Researcher: The target is a 2'-5' RNA ligase family protein from Bacteroidota.

Target sequence: MKDRQDKSETLYFIALVPHKTLRREIREIKEQFRDEFAAGHALKSPAHITLQIPFKRNSSVESTLSVILEKFASGEEPFTVSLNGFGCFAPRVIFIRIMDHEPIKALHGRLKQKLTEELGFSEGEIMKDVQPHITVATRDLAKEAFREAWPEFESMEFTGSFPVNSLFLLKHNGRSWDIYKEFTFGHNG

Starting minibinder: MEEEAKKIIKEMEDLLEDYSDEYFAARQMRELLRKVAEEPLSEEKLKKLKKLKEIFKIVFDSLFQ

Structure prediction before any mutation:
Amino acid sequence: MKDRQDKSETLYFIALVPHKTLRREIREIKEQFRDEFAAGHALKSPAHITLQIPFKRNSSVESTLSVILEKFASGEEPFTVSLNGFGCFAPRVIFIRIMDHEPIKALHGRLKQKLTEELGFSEGEIMKDVQPHITVATRDLAKEAFREAWPEFESMEFTGSFPVNSLFLLKHNGRSWDIYKEFTFGHNG
Amino acid sequence: MEEEAKKIIKEMEDLLEDYSDEYFAARQMRELLRKVAEEPLSEEKLKKLKKLKEIFKIVFDSLFQ
């Protein structure tokens, strides 16, 4: 029992997640990378914008984490994210570009402070800065496949927008990432 | 102690080799590694490197999605 409890550590990350229709549309792009470029790793998570990189915690802290994130989110206001075309972090990452970064950067800054002060995130764990994007291919995208794909995506049009009404906690199930909890933002009452 | 520290640094550098500094997560991890690697050799430095390696594996398995 002690060994099993010590092995109850789980991976989480914190993100913004678009509504189901847009998630499905972006999943189709990820499937194209799997089918045409043998790069399916991005399918292990729903479409998202990362606000806190993955971290490991014992699952026993989930109630505390949830309470803090719920309180944090209740003080935040909704905003809209606009998507326009594709970008890359050569030679391994292709992503959908996000237009106005300022609301996300501001949200991230406040989240970072909360995680550090109330949840004891260390310098190695905390996401110090944010560069908003939605990854569609990464990790298993070979350099040769990147060189073939990026010129095609660099000129490809993609537009969309979605309301950001919530912060999400994702939890790894041993194989892929599940949306585990949603924390709704405040609103004008 | 010195050989173990060098091995840990090399392993982490190899994991990051294919990720551009334009990708903030890779840049941050490289900076954290450099900061610790520059410290004088000591048991404290080796402890920091071991802790950083553990965080690296967690983040690498999931972050570079």

Modeller: All structures and binding effects here come from computation, not measurement.

Researcher: What happens with valine in place of the binder's Phe24, in helix 2, and glycine in place of Leu63, in its tail?

Modeller: Computed binding goes up sharply, and this mutant becomes the parent for further swaps. Val24 touches target Val130 and Gln131, where phenylalanine touched Met127 and Asp129. Gly63 trades leucine's contacts with target Ile53 and Pro54 for backbone hydrogen bonds to His41 and Ser45. Glycine's flexibility may help the tail settle, though either swap could be responsible.

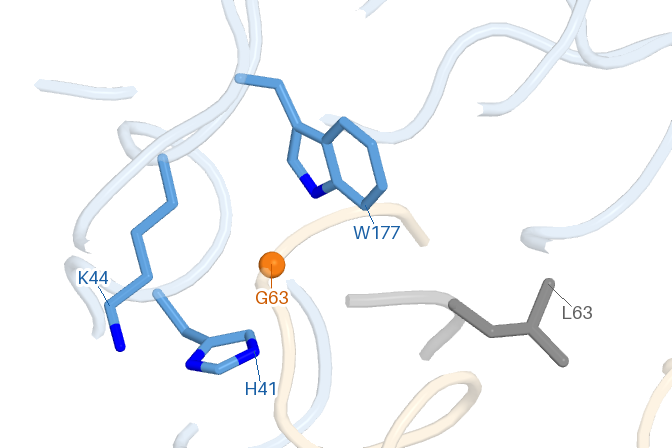
Glycine in place of Leu63 near target His41, Lys44 and Trp177, with the binders overlaid, the old residue gray, the new orange and target residues blue. These views use one predicted model apiece and draw its polar contacts as dashes; the discussion ignores those that don't recur across predictions.

Researcher: And arginine in place of Glu22, in the loop after helix 1, with isoleucine in place of Ser62, in helix 3?

Modeller: That is a poorer predicted binder. Arg22 still touches target Phe89 and adds a hydrogen bond to the Cys88 backbone. Ile62 loses serine's backbone hydrogen bonds to target His172 and Trp177, and binder Gly63 loses its own, suggesting a displaced tail.

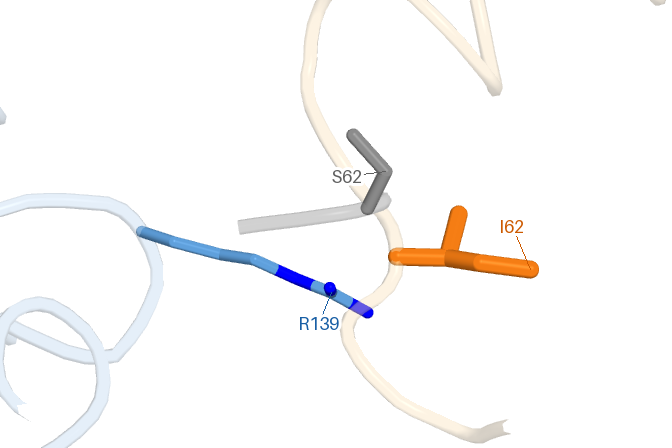
Isoleucine in place of Ser62, overlaid near target Arg139.

Researcher: What about arginine in place of Asp18, in helix 1, and lysine in place of Glu22?

Modeller: The mutant comes out far behind in the prediction. Asp18 forms salt bridges with target Arg92 and Lys143, whereas Arg18 sits near the like-charged target Arg139. Lys22 only grazes target Phe89. Turning acids into bases probably suits this positive surface poorly.

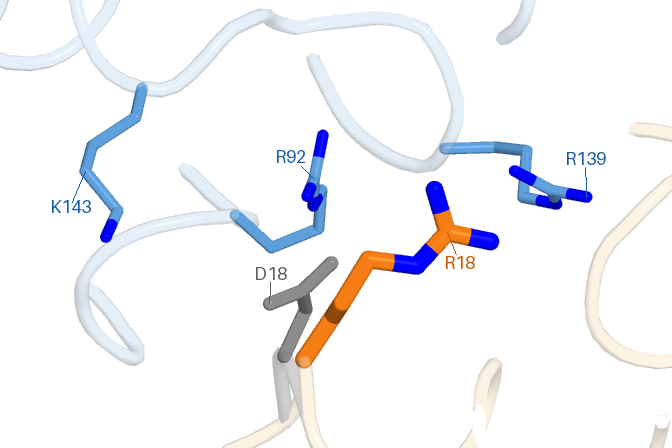
Arginine in place of Asp18, with target Arg92, Arg139 and Lys143.

Researcher: Phenylalanine in place of Leu32, in helix 2, and leucine in place of Ile58, in helix 3?

Modeller: Computed binding goes down. Position 32 shifts its contact from target Gly124 to Glu123, while Leu58 keeps target Leu11 and Pro54 and adds Phe55. These contacts do not explain the decline.

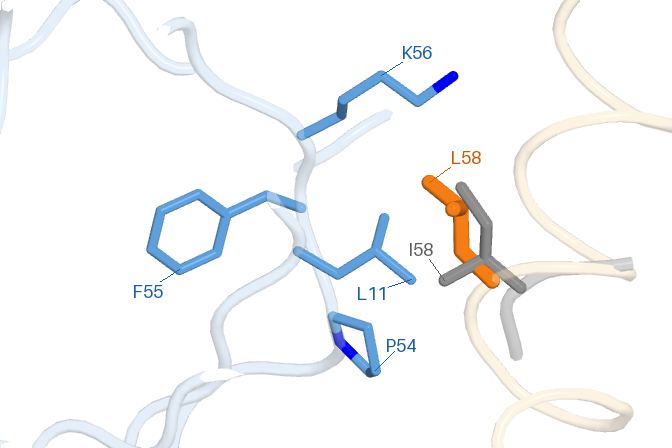
Leucine in place of Ile58, with target Leu11, Pro54, Phe55 and Lys56.

Researcher: How about serine in place of the loop's Tyr23 and lysine in place of Asp61, in helix 3?

Modeller: This is a much poorer predicted binder. Tyrosine's ring rests against target Phe89 and His133, while the small serine scarcely reaches Phe89. Lys61 forfeits the salt bridge to target Arg139, and binder Asp18 loses its bridge to target Arg92. Both packing and charge may matter.

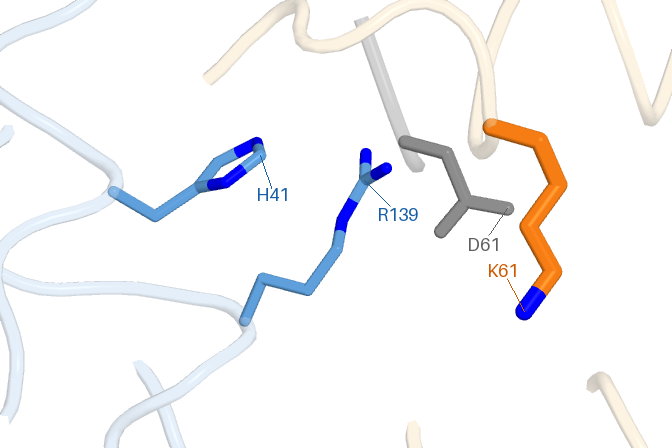
Lysine in place of Asp61, with target His41 and Arg139.

Researcher: And glutamate in place of Asp61, with glutamine in place of Ser62?

Modeller: Computed binding goes down steeply. The longer Glu61 keeps the charge but loses the bridge to target Arg139. Gln62 touches target Leu11, giving up the backbone hydrogen bonds to His172 and Trp177. Geometry seems to matter here beyond charge.

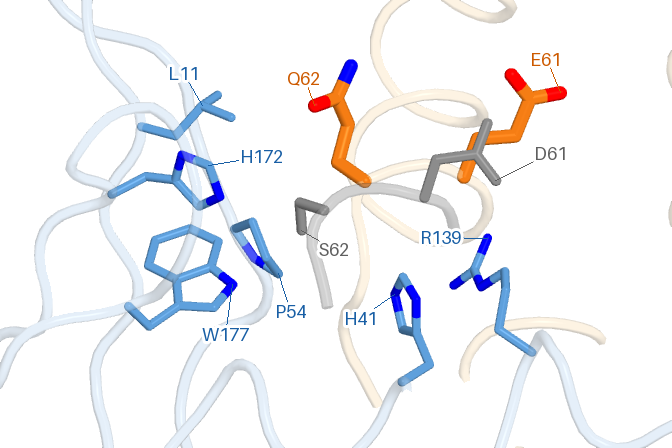
Glutamate in place of Asp61 and glutamine in place of Ser62, with target residues including Leu11, Arg139, His172 and Trp177.

Researcher: In helix 1, what about valine in place of Leu15 and serine in place of Asp18?

Modeller: The prediction puts it behind the parent. Either residue at 15 only brushes target Arg139. Ser18 offers a hydrogen bond to target Arg92 instead of salt bridges to Arg92 and Lys143, so the missing charge is the likelier cause.

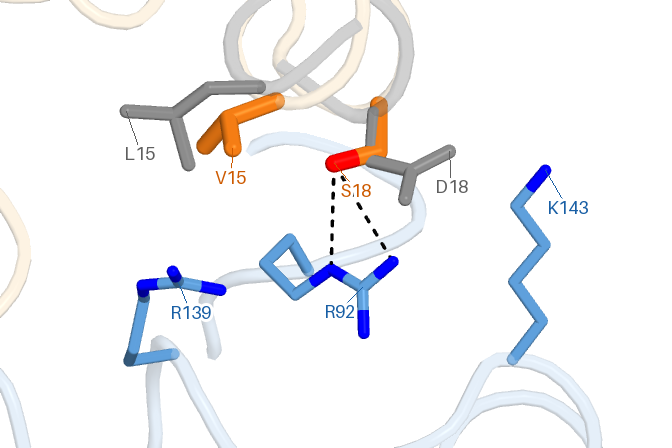
Valine in place of Leu15 and serine in place of Asp18, with target Arg92, Arg139 and Lys143.

Researcher: Asparagine in place of Glu22, with arginine in place of Glu54, in helix 3?

Modeller: That pair falls far behind in the prediction. Asn22 exchanges contact with target Phe89 for a backbone hydrogen bond to Gln131. Arg54 loses the salt bridge to target Lys56 and finds no lasting partner. Removing either acid could be costly.

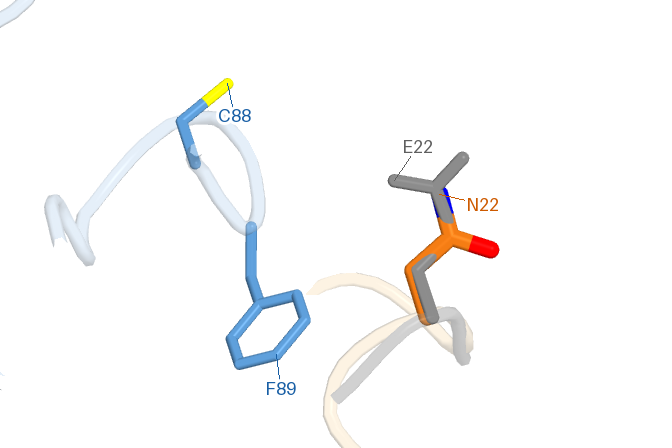
Asparagine in place of Glu22, with target Cys88 and Phe89.

Researcher: What of lysine in place of Met29, in helix 2, and tyrosine in place of Phe60, in helix 3?

Modeller: It is a better predicted binder and becomes the parent. Position 29 still hardly meets target Ile53. Tyr60 keeps the backbone hydrogen bond to target Arg139 and now also lies against that residue. Binder Ser20 gains contacts with target Phe89 and Ala90, although binder Asp18 loses its bridge to target Lys143. Neither swap can be credited alone.

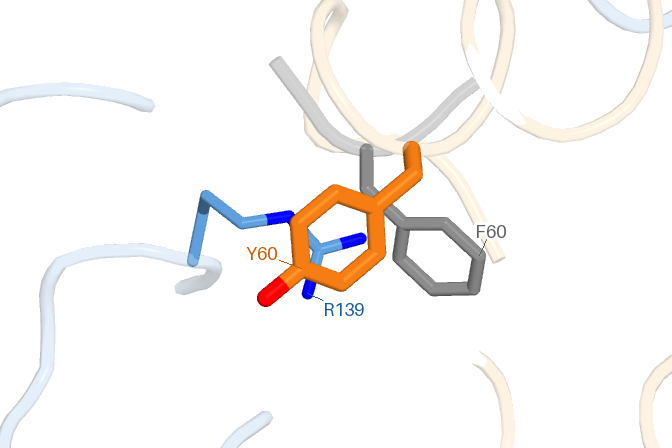
Tyrosine in place of Phe60, with target Arg139.

Researcher: And histidine in place of Gln28, in helix 2, with tyrosine in place of Phe64, in the tail?

Modeller: Computed binding drops a long way. His28 stays against target Lys128 but loses the hydrogen bond to Asp129. Tyr64 keeps target Phe13, Thr50, Pro54 and Trp177, exchanges His48 for Ile53, and moves its backbone hydrogen bond from Arg139 to Ser45. The added hydroxyl may fit poorly, or the loss at 28 may dominate.

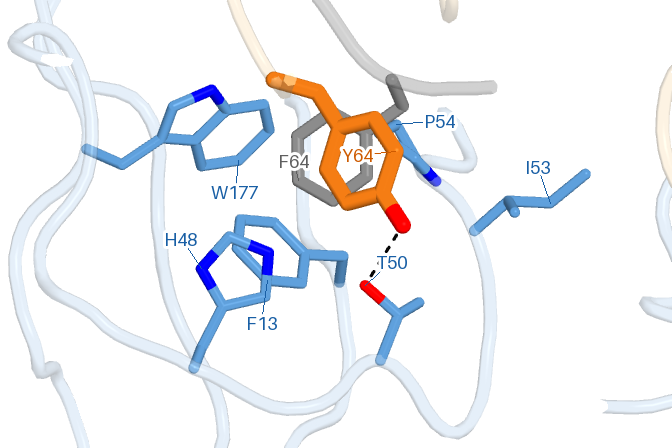
Tyrosine in place of Phe64, overlaid among target Phe13, His48, Thr50, Ile53, Pro54 and Trp177.

Researcher: Aspartate in place of Tyr60, and arginine in place of the terminal Gln65?

Modeller: Predicted binding is about level, so the parent stays. Asp60 replaces ring contact with a salt bridge to target Arg139, which binder Asp61 also gains. Arg65 approaches target Arg92, and that repulsion may cancel the benefit.

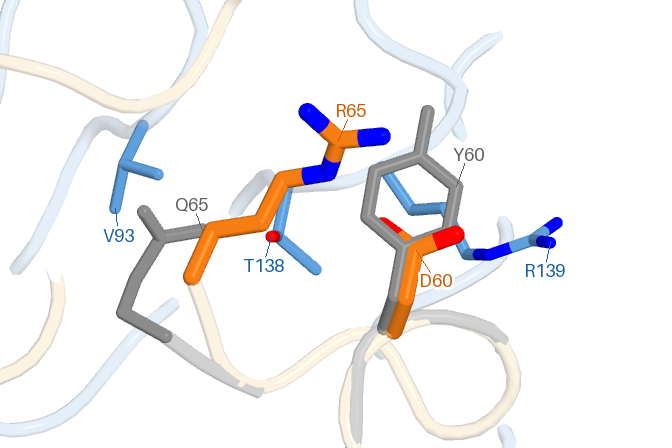
Aspartate in place of Tyr60 and arginine in place of Gln65, with target Val93, Thr138 and Arg139.

Researcher: What does lysine in place of Phe64 do alone?

Modeller: It makes a poorer predicted binder. Phenylalanine nestles among target Phe13, His48, Thr50, Pro54 and Trp177, whereas lysine holds no stable contact, and the binder shifts. This largely nonpolar pocket probably prefers a ring to a charge.

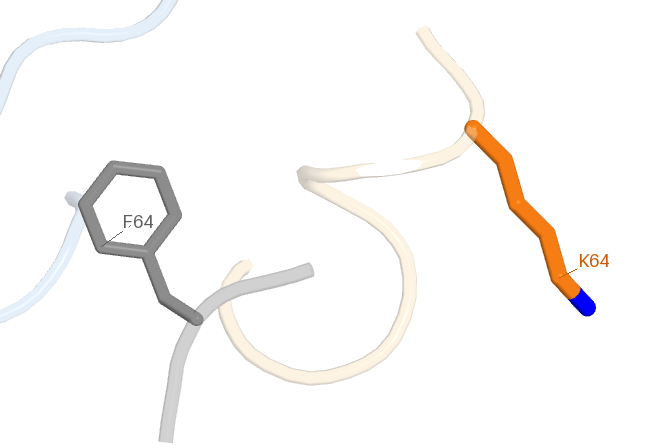
Lysine in place of Phe64, overlaid, with no target residue near enough to draw.

Researcher: And histidine in place of Glu22?

Modeller: Computed binding goes down heavily. Glutamate only skims target Gln131 in this parent, and histidine only skims His133. The binder repositions, and its Ser20 and Val24 lose hydrogen bonds to the target. Glu22 may support the loop's placement, since its direct contacts explain little.

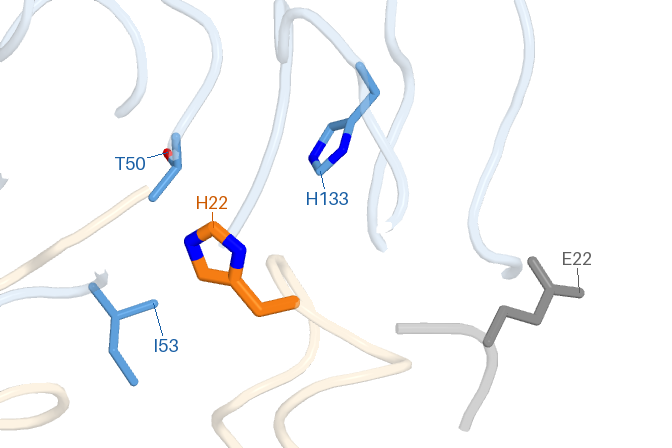
Histidine in place of Glu22, overlaid near target Thr50, Ile53 and His133.

Researcher: How does tyrosine in place of Ser62 fare?

Modeller: It roughly ties in the prediction and is not kept. Serine here touches target Pro54, while the larger ring reaches Leu11, His172 and Trp177. Losses elsewhere, including binder Glu54's bridge to target Lys56, may offset that.

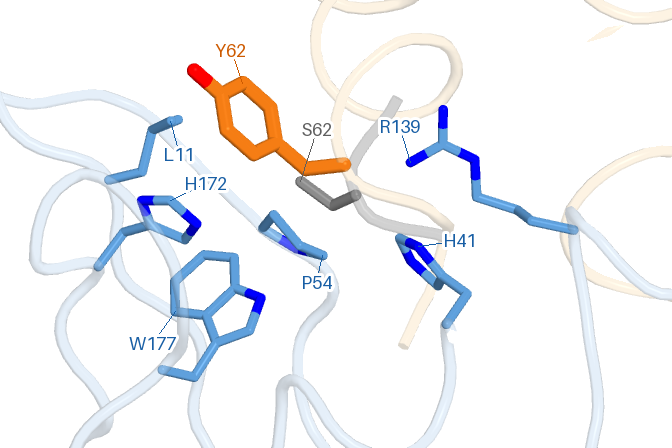
Tyrosine in place of Ser62, with target residues including Leu11, Pro54, His172 and Trp177.

Researcher: Glutamate in place of Gln65?

Modeller: This mutant comes out ahead in the prediction and becomes the parent. Glu65 retains contact with target Val93 and adds backbone hydrogen bonds to His133 and Thr135, while binder Gly63 loses its bond to target Thr138. The negative charge may help seat the tail near the target's arginines, though no new salt bridge appears.

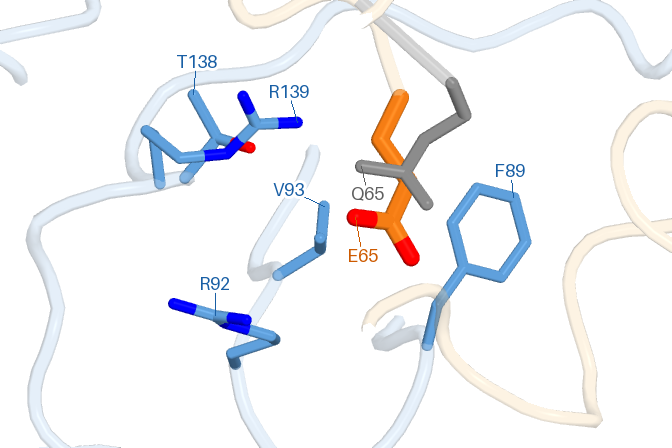
Glutamate in place of Gln65, with target Phe89, Arg92, Val93, Thr138 and Arg139.

Researcher: What about isoleucine in place of Lys29 and glutamate in place of Phe64?

Modeller: The result is a far poorer predicted binder. Position 29 remains peripheral. Glu64 keeps target Phe13, Pro54 and Trp177, loses Thr50, and hydrogen bonds to Ser45 and His48, while the binder's loop loses contacts. Burying a charge may cost more than those bonds repay.

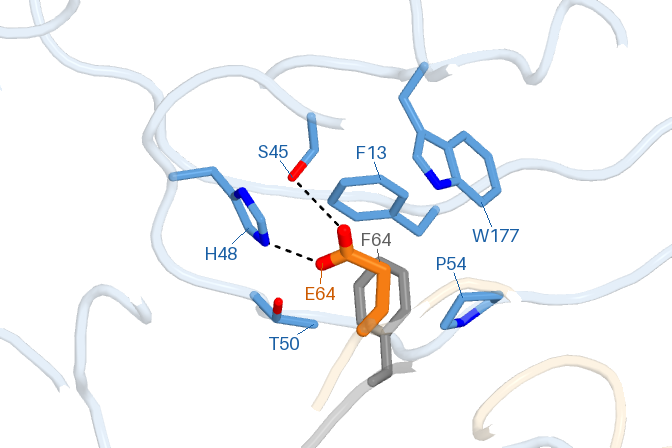
Glutamate in place of Phe64, with target Phe13, Ser45, His48, Thr50, Pro54 and Trp177.

Researcher: And glutamate in place of Asp18, with alanine in place of Val59, in helix 3?

Modeller: Computed binding is essentially unchanged, and the parent stays. Glu18 loses the bridge to target Arg92, and the smaller Ala59 loses close contact with target Ile53 and Pro54. A new bridge from binder Glu65 to target Arg139 may compensate.

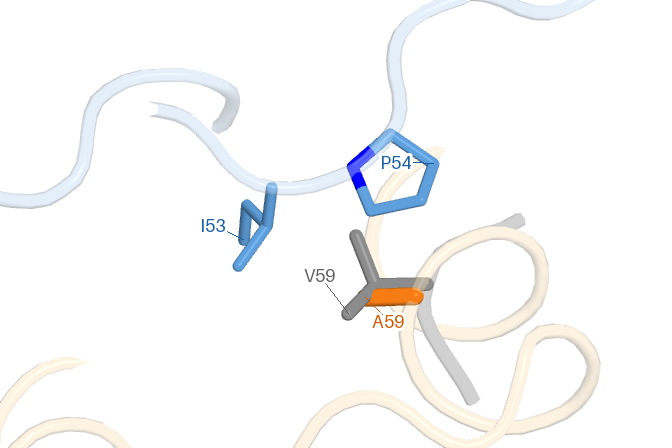
Alanine in place of Val59, with target Ile53 and Pro54.

Researcher: Glutamate in place of Ser62?

Modeller: It comes out behind in the prediction. Glu62 leaves target Pro54 and gains hydrogen bonds to His41, His172 and Trp177. However, binder Phe64 loses target Phe13, and binder Ser20 loses target Phe89, which may outweigh the gains.

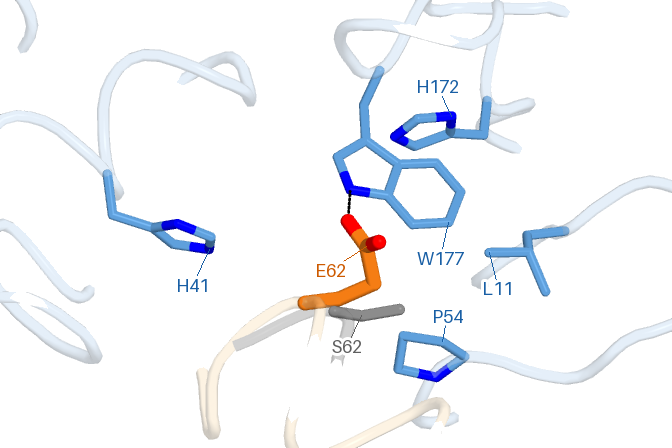
Glutamate in place of Ser62, with target Leu11, His41, Pro54, His172 and Trp177.

Researcher: Which design is best overall?

Modeller: The parent carrying Val24, Lys29, Tyr60, Gly63 and Glu65. It is a far better predicted binder than the start, with a confidently modelled interface.

Its sequence: MEEEAKKIIKEMEDLLEDYSDEYVAARQKRELLRKVAEEPLSEEKLKKLKKLKEIFKIVYDSGFE

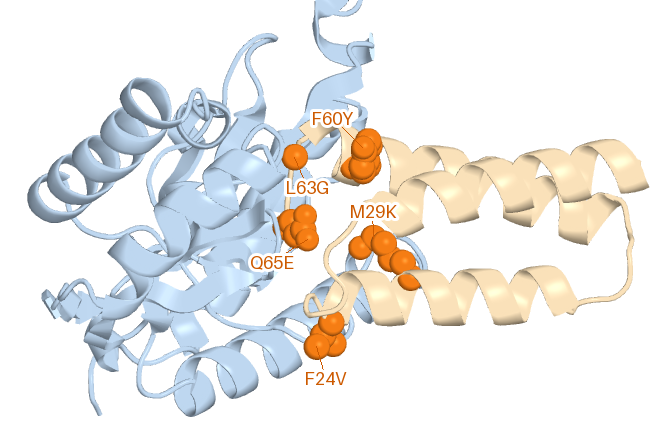
The whole final complex, with the target pale blue, the binder pale orange and side chains that differ from the start as orange spheres.

Researcher: What does this target want from a binder?

Modeller: The predictions favor a tail with phenylalanine at 64, against target Phe13, Thr50, Pro54 and Trp177, and glutamate at 65, beside target Val93, His133 and Thr135. They also favor glutamate at 22, in the loop by target Phe89. Single swaps support each of these. Binder Val24 with Gly63, and Lys29 with Tyr60, are favored only as pairs.

Less directly, they favor the binder's Tyr23 against target Phe89, its Gln28 bonding to target Asp129, and acids at 18, 54 and 61 facing target Arg92, Lys56 and Arg139. They argue against bases at those acidic positions and against either charge at 64. At binder position 62, serine suffices and tyrosine is tolerated, but glutamate lowers predicted binding despite its added hydrogen bonds.